# Binder design against a beta/gamma crystallin from Betaproteobacteria

A cysteine, the very last residue of its chain, lies in the binding site of this beta/gamma crystallin from Betaproteobacteria. Beside it are an isoleucine and a strand bearing a tyrosine, with polar and acidic residues around them. The starting design was a 71-residue minibinder that met this surface with two helices. All structures and binding outcomes described here came from computation, and none was measured.

Target sequence: MKPHRSALLLLFVLPLEVFANGWEFDYRPAQAGFATYGNSLGDPVAASKQDTKIAFEIRGQAAREMFEAMGPDRQDSCSKASDVRFRFRDDEKIVCTRGQGGKYACYFGFDLKTGKSIGGSIC

Starting binder sequence: VSESDFPPEELASLKRMAAAVFHFAQVEGLTPESAMRFGEMFARRKGLTDAQREMFLQLLAGMLEEAERAQ

Predicted complex (target, then binder):
Amino acid sequence: MKPHRSALLLLFVLPLEVFANGWEFDYRPAQAGFATYGNSLGDPVAASKQDTKIAFEIRGQAAREMFEAMGPDRQDSCSKASDVRFRFRDDEKIVCTRGQGGKYACYFGFDLKTGKSIGGSIC
Amino acid sequence: VSESDFPPEELASLKRMAAAVFHFAQVEGLTPESAMRFGEMFARRKGLTDAQREMFLQLLAGMLEEAERAQ
Repeated sequence: MKPHRSALLLLFVLPLEVFANGWEFDYRPAQAGFATYGNSLGDPVAASKQDTKIAFEIRGQAAREMFEAMGPDRQDSCSKASDVRFRFRDDEKIVCTRGQGGKYACYFGFDLKTGKSIGGSIC
Repeated sequence: VSESDFPPEELASLKRMAAAVFHFAQVEGLTPESAMRFGEMFARRKGLTDAQREMFLQLLAGMLEEAERAQ
């Protein structure tokens, strides 16, 4: 009888899939605040059945990615009154900022009766 | 000016305007000095009278002072 030591190695070879460029669409969490209101952001009142608007303020990485996509920096009366860098889209209804300490914020909002974009900051 | 110099509805509107500017200043991390300069610009854009602007800025300054004491 010949001495045989047979080791059967079961190797689980996991399929390695390499995604092109490594990007995938994924919804990521965001730091945000919101308010529902009526009238205007510069003079807000409680929302009603006839007048319901929403404002969003987005912060963190989502705001940074938006700000970086919306270049270049622009000047308006809001930016002249502060040391904050401003970027705009949609006729100033999308506003992103980079403030002191490299903090980012973006503001946008909607009239929920009409679905129209109306901005989310007092600028 | 004094709060008693204004009709209640007008004063309530000025308070809401001041709160809106205050909340923006807090989100952006403005210094009190920068927040007051921003408030001056906002009051001019809204077309406030001199009396309204003075009251609005007093209200804003009060909110900023209260926020500093809470830190």

Each variant was made from the best design so far and compared with it. Mutations were always in the binder.

## 1. Phenylalanine 42 to valine

Phe42, on the binder's second helix, rested against the target's Gly42 and Ile122. Mutating it to valine was predicted to destabilize the complex, and the starting design was kept. The variant could not be placed reliably on the target. Glycine has no side chain to meet a partner halfway, so valine may have been too short to fill the space the ring had occupied.

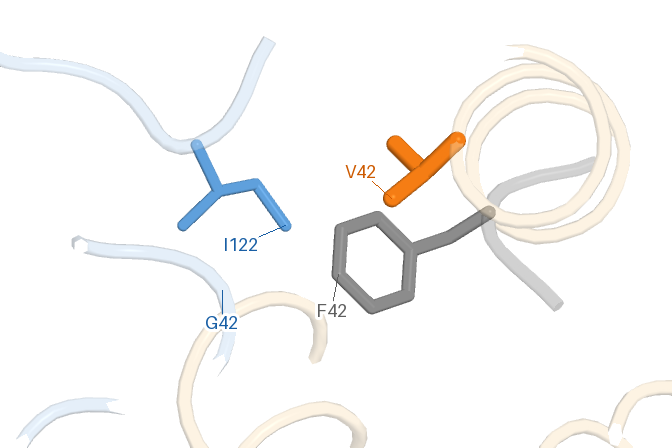
Phenylalanine 42 to valine near the target's Gly42 and Ile122, with the old side chain in gray, the new one in orange and target residues in blue. Each close-up shows one of several predicted models, with close polar atoms joined by dashes; the text goes by what most predictions agree on, which may be fewer bonds.

## 2. Arginine 45 to isoleucine

Further along the second helix, Arg45 formed a hydrogen bond with the target's Ser77. Isoleucine here was predicted to destabilize the complex and was not retained. No dependable binding position emerged. A hydrocarbon side chain cannot bond to a serine hydroxyl, which suggested that this position needed a polar group.

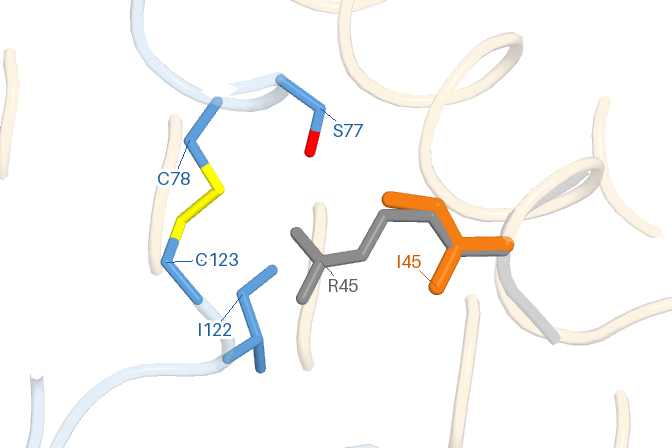
Arginine 45 to isoleucine, overlaid on the earlier design's pose, with the target's Ser77, Cys78, Ile122 and Cys123.

## 3. Valine 27 to tyrosine, serine 34 to phenylalanine and arginine 45 to tyrosine

Val27, on the first helix, packed against the target's Glu57 and Tyr107. On the second helix, Ser34 only grazed the target's Ala81, and Arg45 bonded to Ser77. Together, the three mutations were predicted to destabilize the complex, so none was kept. How this variant would dock was uncertain. The new rings may have crowded the interface, but no single one could be blamed.

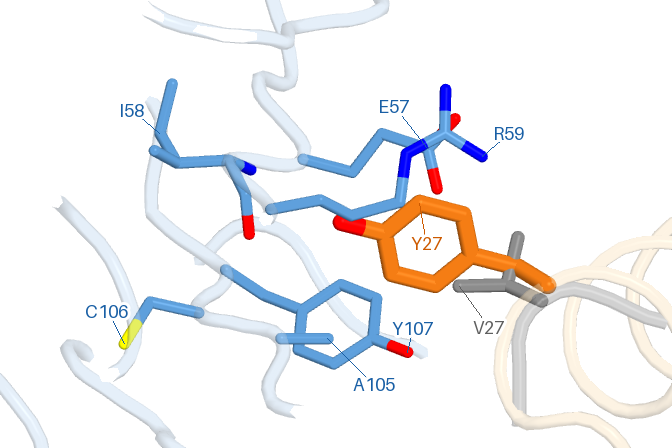
Valine 27 to tyrosine, overlaid on the earlier design's pose, near the target's Glu57, Arg59, Ala105 and Tyr107.

## 4. Methionine 41 to arginine

Met41 of the second helix lay against Ser77 and Cys78 in a short target helix. The prediction for arginine was a destabilized complex, and methionine stayed. With no trustworthy arrangement to inspect, the cause could only be inferred: a charged group may have been a poor substitute for a flexible, nonpolar side chain against the cysteine.

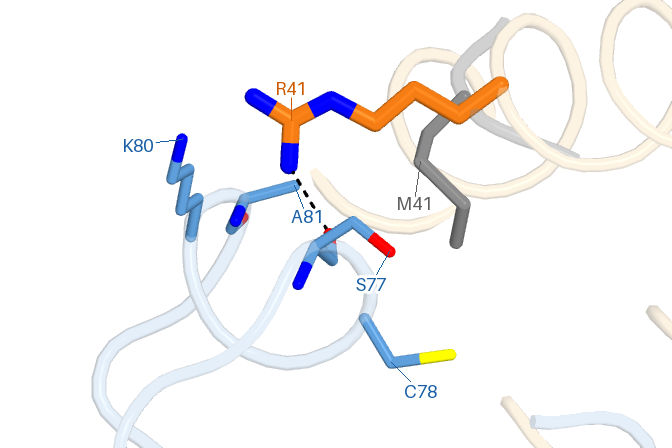
Methionine 41 to arginine beside the target's Ser77, Cys78, Lys80 and Ala81.

## 5. Phenylalanine 38 to tyrosine

From the second helix, Phe38 reached the target's Cys78, Ala81, Ile122 and terminal Cys123. Adding a hydroxyl to its ring was predicted to destabilize the complex, and the mutation was dropped. The model left the binder's position in doubt. These largely nonpolar surroundings may have offered the hydroxyl neither room nor a bonding partner.

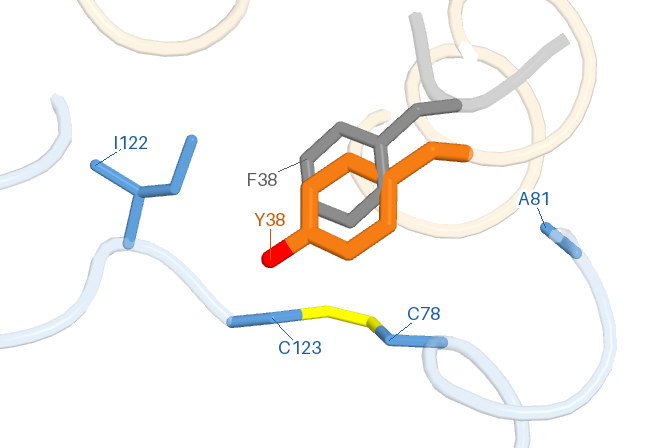
Phenylalanine 38 to tyrosine among the target's Cys78, Ala81, Ile122 and Cys123.

## 6. Arginine 37 to tyrosine

Arg37, also on the second helix, made only glancing contact with the target's Ala81. Tyrosine was predicted to destabilize the complex and was set aside. The variant had no well-defined placement, and the arginine's slight contact did not explain why.

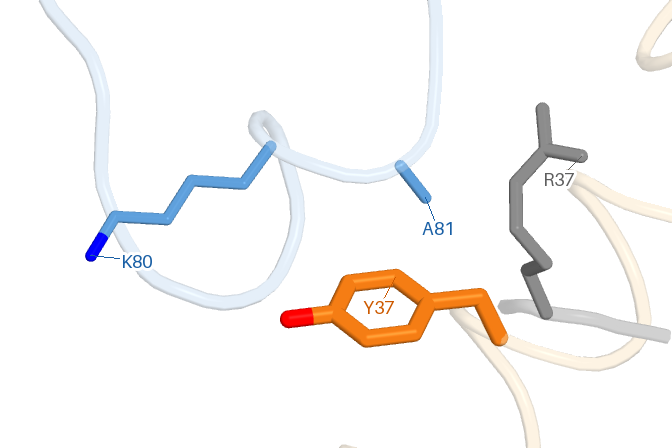
Arginine 37 to tyrosine next to the target's Lys80 and Ala81.

## 7. Phenylalanine 24 to tyrosine

Phe24, on the first helix, packed against the target's Tyr107 and Ile122. With tyrosine in its place, the complex was predicted to be destabilized, so the starting design stood. The docking was again unreliable. Burying a hydroxyl costs its interactions with water, and this hydrophobic patch may not have repaid that cost.

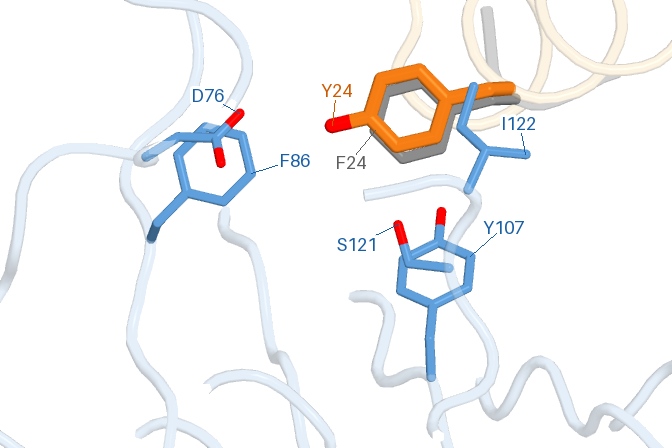
Phenylalanine 24 to tyrosine with the target's Phe86, Tyr107, Ser121 and Ile122.

## 8. Arginine 16 to methionine

Arg16 of the first helix formed a salt bridge with the target's Asp43, bonded to the backbone of Pro44, and leaned on Pro44 and Val45. Methionine was predicted to destabilize the complex and went no further. No convincing bound structure was obtained. Methionine offers length but neither charge nor a hydrogen bond donor, so it probably lost the polar hold on this loop.

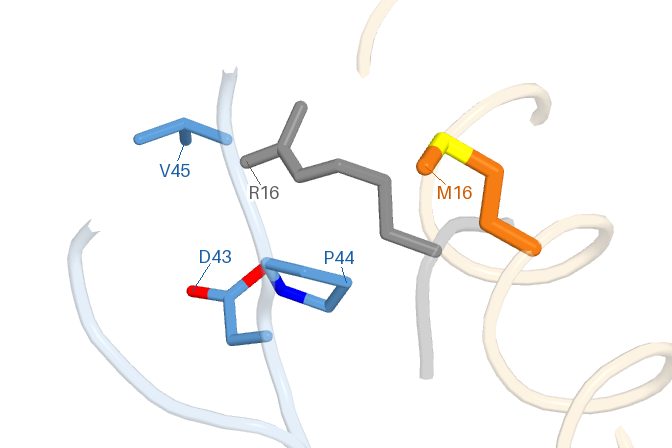
Arginine 16 to methionine at the target's Asp43, Pro44 and Val45.

## 9. Glutamate 28 to serine

At the end of the first helix, Glu28 packed against the target's Thr97 and Tyr107 and hydrogen-bonded to both. Serine was predicted to stabilize the complex, and this variant became the best design so far.

Ser28 kept both bonds and the packing on Thr97. Elsewhere, the binder's His23 gained a bond to the target's Glu57, and Phe24 reached Ser121. The binder's Arg16 stopped packing on Pro44 and Val45, and Phe38 on Ala81. A small, neutral hydroxyl may have let the helix settle against the strands without partly burying a charge.

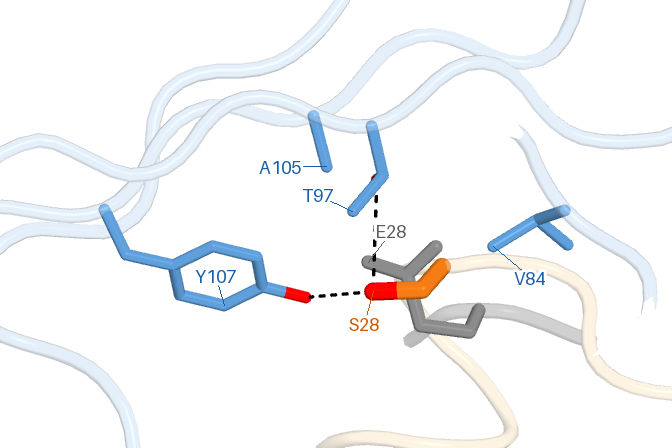
Glutamate 28 to serine near the target's Val84, Thr97, Ala105 and Tyr107.

## 10. Leucine 30 to methionine

Leu30, in the loop between the two binder helices, touched the target's Val84. Methionine was predicted to stabilize the complex greatly and was carried forward along with Ser28.

Met30 packed against both Ser82 and Val84. The binder's Phe24 now reached Cys123, and Gly29 formed a backbone-to-backbone hydrogen bond with the target's Gln100, although Ser28 lost its bond to Thr97. The longer, unbranched side chain probably followed the surface better and helped seat the loop.

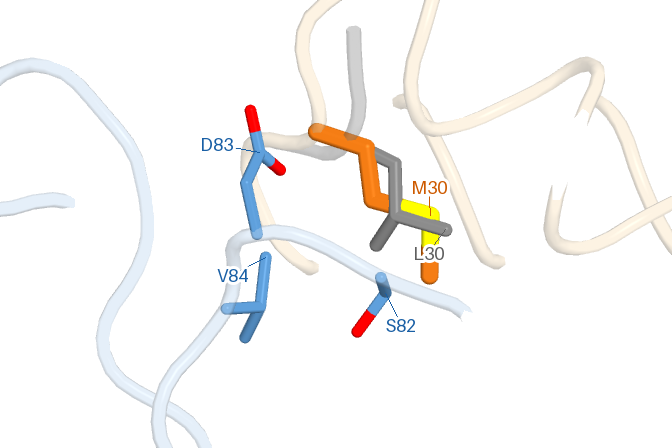
Leucine 30 to methionine against the target's Ser82, Asp83 and Val84.

## 11. Histidine 23 to asparagine, methionine 30 to glutamate and arginine 45 to lysine

His23 on the first helix bonded to and packed on the target's Glu57, Met30 covered Ser82 and Val84, and Arg45 bonded to Ser77. A large destabilization was predicted for this combination, and it was discarded.

Asn23 made no lasting contact, whereas Lys45 kept the Ser77 bond. Glu30 bonded to Ser82 and still touched Val84. The binder's Thr31 and Ser34 lost their bonds to the target's Asp83, though Arg37 gained a salt bridge to it and the Ser28 backbone bonded to Tyr107. A negative charge near Asp83 may have unsettled the loop, but its effect was not separated from the other mutations.

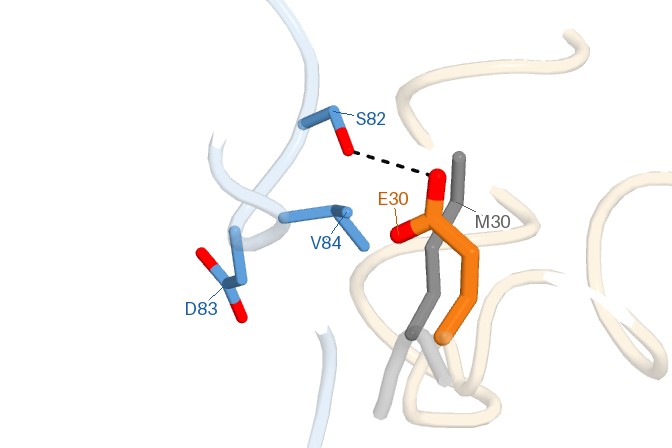
Methionine 30 to glutamate beside the target's Ser82, Asp83 and Val84.

## 12. Valine 21 to tyrosine, valine 27 to arginine and lysine 46 to leucine

On the first helix, Val21 packed against the target's Ile122, and Val27 against Glu57, Arg59 and Tyr107. Lys46 on the second helix brushed the target's Gly42. These mutations were predicted to destabilize the complex severely, and the best design so far was unchanged. The variant's binding position was unresolved. Crowding from either enlarged side chain was plausible, as was repulsion between Arg27 and the target's Arg59.

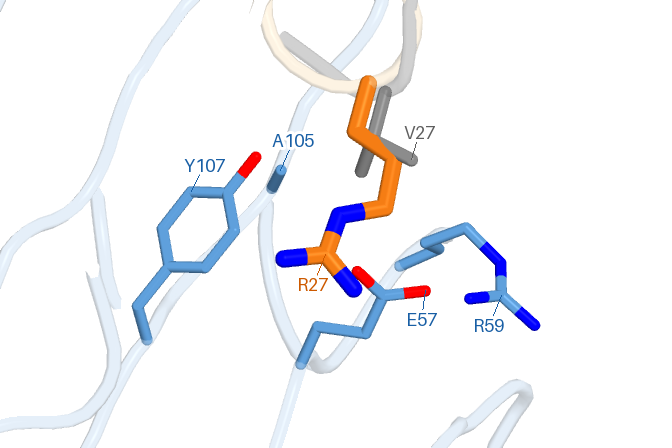
Valine 27 to arginine, overlaid on the earlier design's pose, with the target's Glu57, Arg59, Ala105 and Tyr107.

## 13. Methionine 17 to arginine

Met17 of the first helix by now only skimmed the target's Gly42. Arginine was predicted to leave the stability of the complex about the same, so methionine remained. Arg17 came lightly into contact with Gly42 and Asp43. It formed no salt bridge to the aspartate, which may explain why the added charge made little difference.

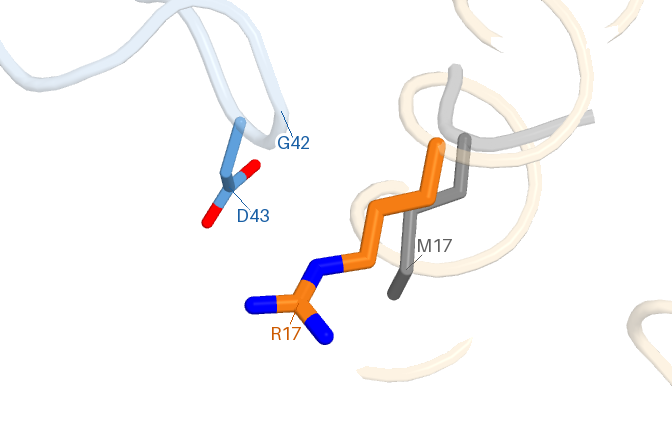
Methionine 17 to arginine near the target's Gly42 and Asp43.

## 14. Methionine 17 to arginine, phenylalanine 38 to valine and arginine 45 to glutamate

Met17 lay at the edge of the target's Gly42, and Arg45 bonded to Ser77. Phe38 packed on Cys78, Ile122 and Cys123 and shared a backbone hydrogen bond with Ala81. The three mutations together were predicted to stabilize the complex, and all were adopted.

Arg17 now bonded to the Gly42 backbone and packed on Asp43. Val38 sat against Ala81 and Ser82, and Glu45 preserved the Ser77 bond. The binder's Ser13, Arg16 and Ser28 regained bonds to Asp43, the Pro44 backbone and Thr97, respectively, while His23 left Glu57 and Met41 left Ala81. A smaller residue at 38 may have allowed the helices to shift. Arg17 alone had been neutral, so the gain appeared to need at least one of the other mutations.

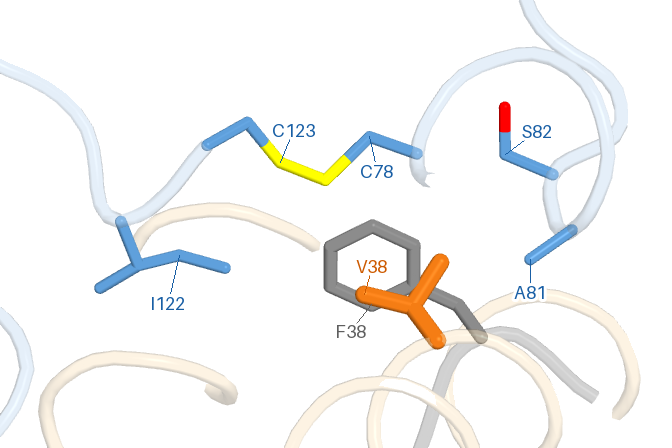
Phenylalanine 38 to valine with the target's Cys78, Ala81, Ser82, Ile122 and Cys123.

## 15. Glutamate 45 to glutamine

Glu45 was hydrogen-bonded to the target's Ser77. Swapping its acid for an amide was predicted neither to stabilize nor to destabilize the complex appreciably, and glutamate was kept. Gln45 made the same bond, suggesting that hydrogen bonding mattered more here than charge.

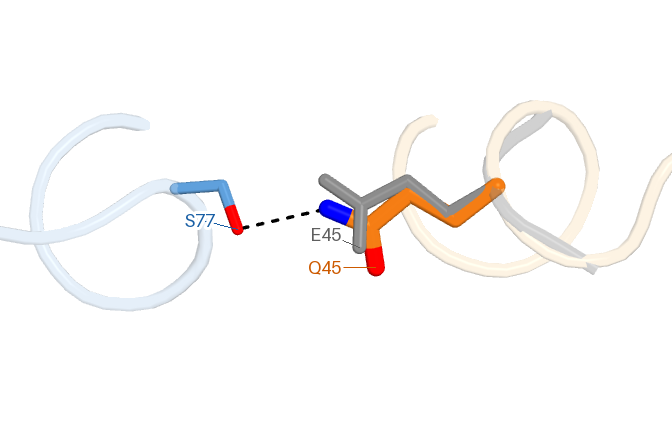
Glutamate 45 to glutamine beside the target's Ser77.

## 16. Phenylalanine 24 to tyrosine, valine 27 to asparagine and valine 38 to phenylalanine

Phe24 packed among the target's Phe86, Tyr107, Ser121, Ile122 and Cys123, with its backbone bonded to Tyr107. Val27 touched Glu57, Arg59 and Tyr107, and Val38 touched Ala81 and Ser82. The complex was predicted to be strongly destabilized by this set, which was not kept.

Tyr24 bonded to Ser121 but lost Phe86, Cys123 and the backbone bond. Asn27 bonded to Glu57 but left Arg59 and Tyr107. Phe38 returned to Cys78, Ile122 and Cys123. Among other shifts, the binder's Met30 lost Val84 and Ser28 lost its Thr97 bond. The new polar contacts probably did not make up for the lost packing. This agreed with the result for Tyr24 alone, although the blame here could not be divided.

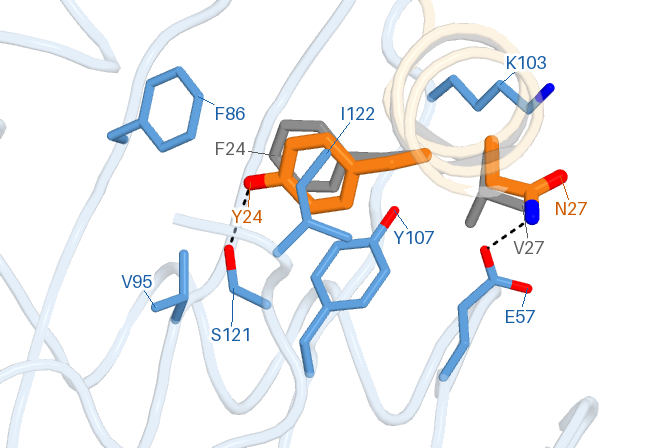
Phenylalanine 24 to tyrosine and valine 27 to asparagine near the target's Glu57, Phe86, Tyr107, Ser121 and Ile122.

## What the target wants from a binder

The best design overall was variant 14. It carried methionine 17 to arginine, glutamate 28 to serine, leucine 30 to methionine, phenylalanine 38 to valine and arginine 45 to glutamate. Its interface was modelled with confidence, and its complex was predicted to be far more stable than that of the starting design.

Final binder sequence: VSESDFPPEELASLKRRAAAVFHFAQVSGMTPESAMRVGEMFAREKGLTDAQREMFLQLLAGMLEEAERAQ

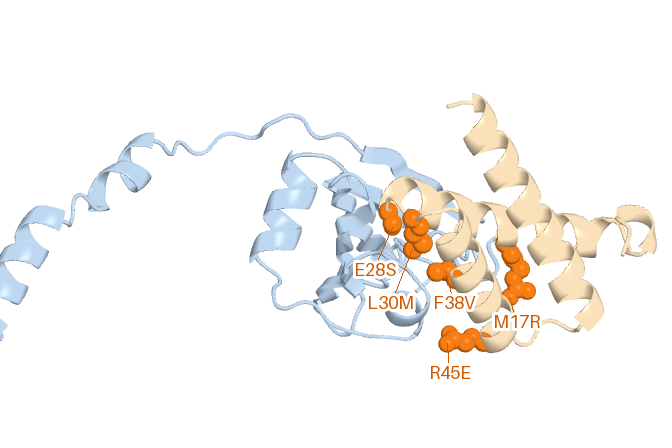
The whole final complex, with the target in pale blue, the binder in pale orange and the side chains that differ from the start as orange spheres.

The predictions favored a nonpolar center. Binder Phe24 filled the patch formed by the target's Phe86, Tyr107, Ile122 and Cys123, Phe42 covered Gly42 and Ile122, and Met41 lay on Ser77 and Cys78. Compact valines suited positions 27 and 38, although both were only compared with alternatives in combined mutations.

Around the binder's loop, the predictions favored a small hydroxyl at 28 for the target's Thr97 and Tyr107, and a flexible, nonpolar methionine at 30 for Ser82 and Val84. Binder Thr31 and Ser34 bonded to Asp83, and Arg37 to the Ala81 backbone. At the rim, Ser13, Arg16 and Arg17 held the target loop from Gly42 to Pro44, while position 45 suited a long polar side chain able to bond to Ser77, whether charged or not.

The predictions argued against tyrosine at 24, 37 or 38, shrinking Phe42, placing a positive charge at 41, and making 16 or 45 nonpolar. On the weaker evidence of combined mutations, they also discouraged an acid at 30 and bulky or polar side chains at 27.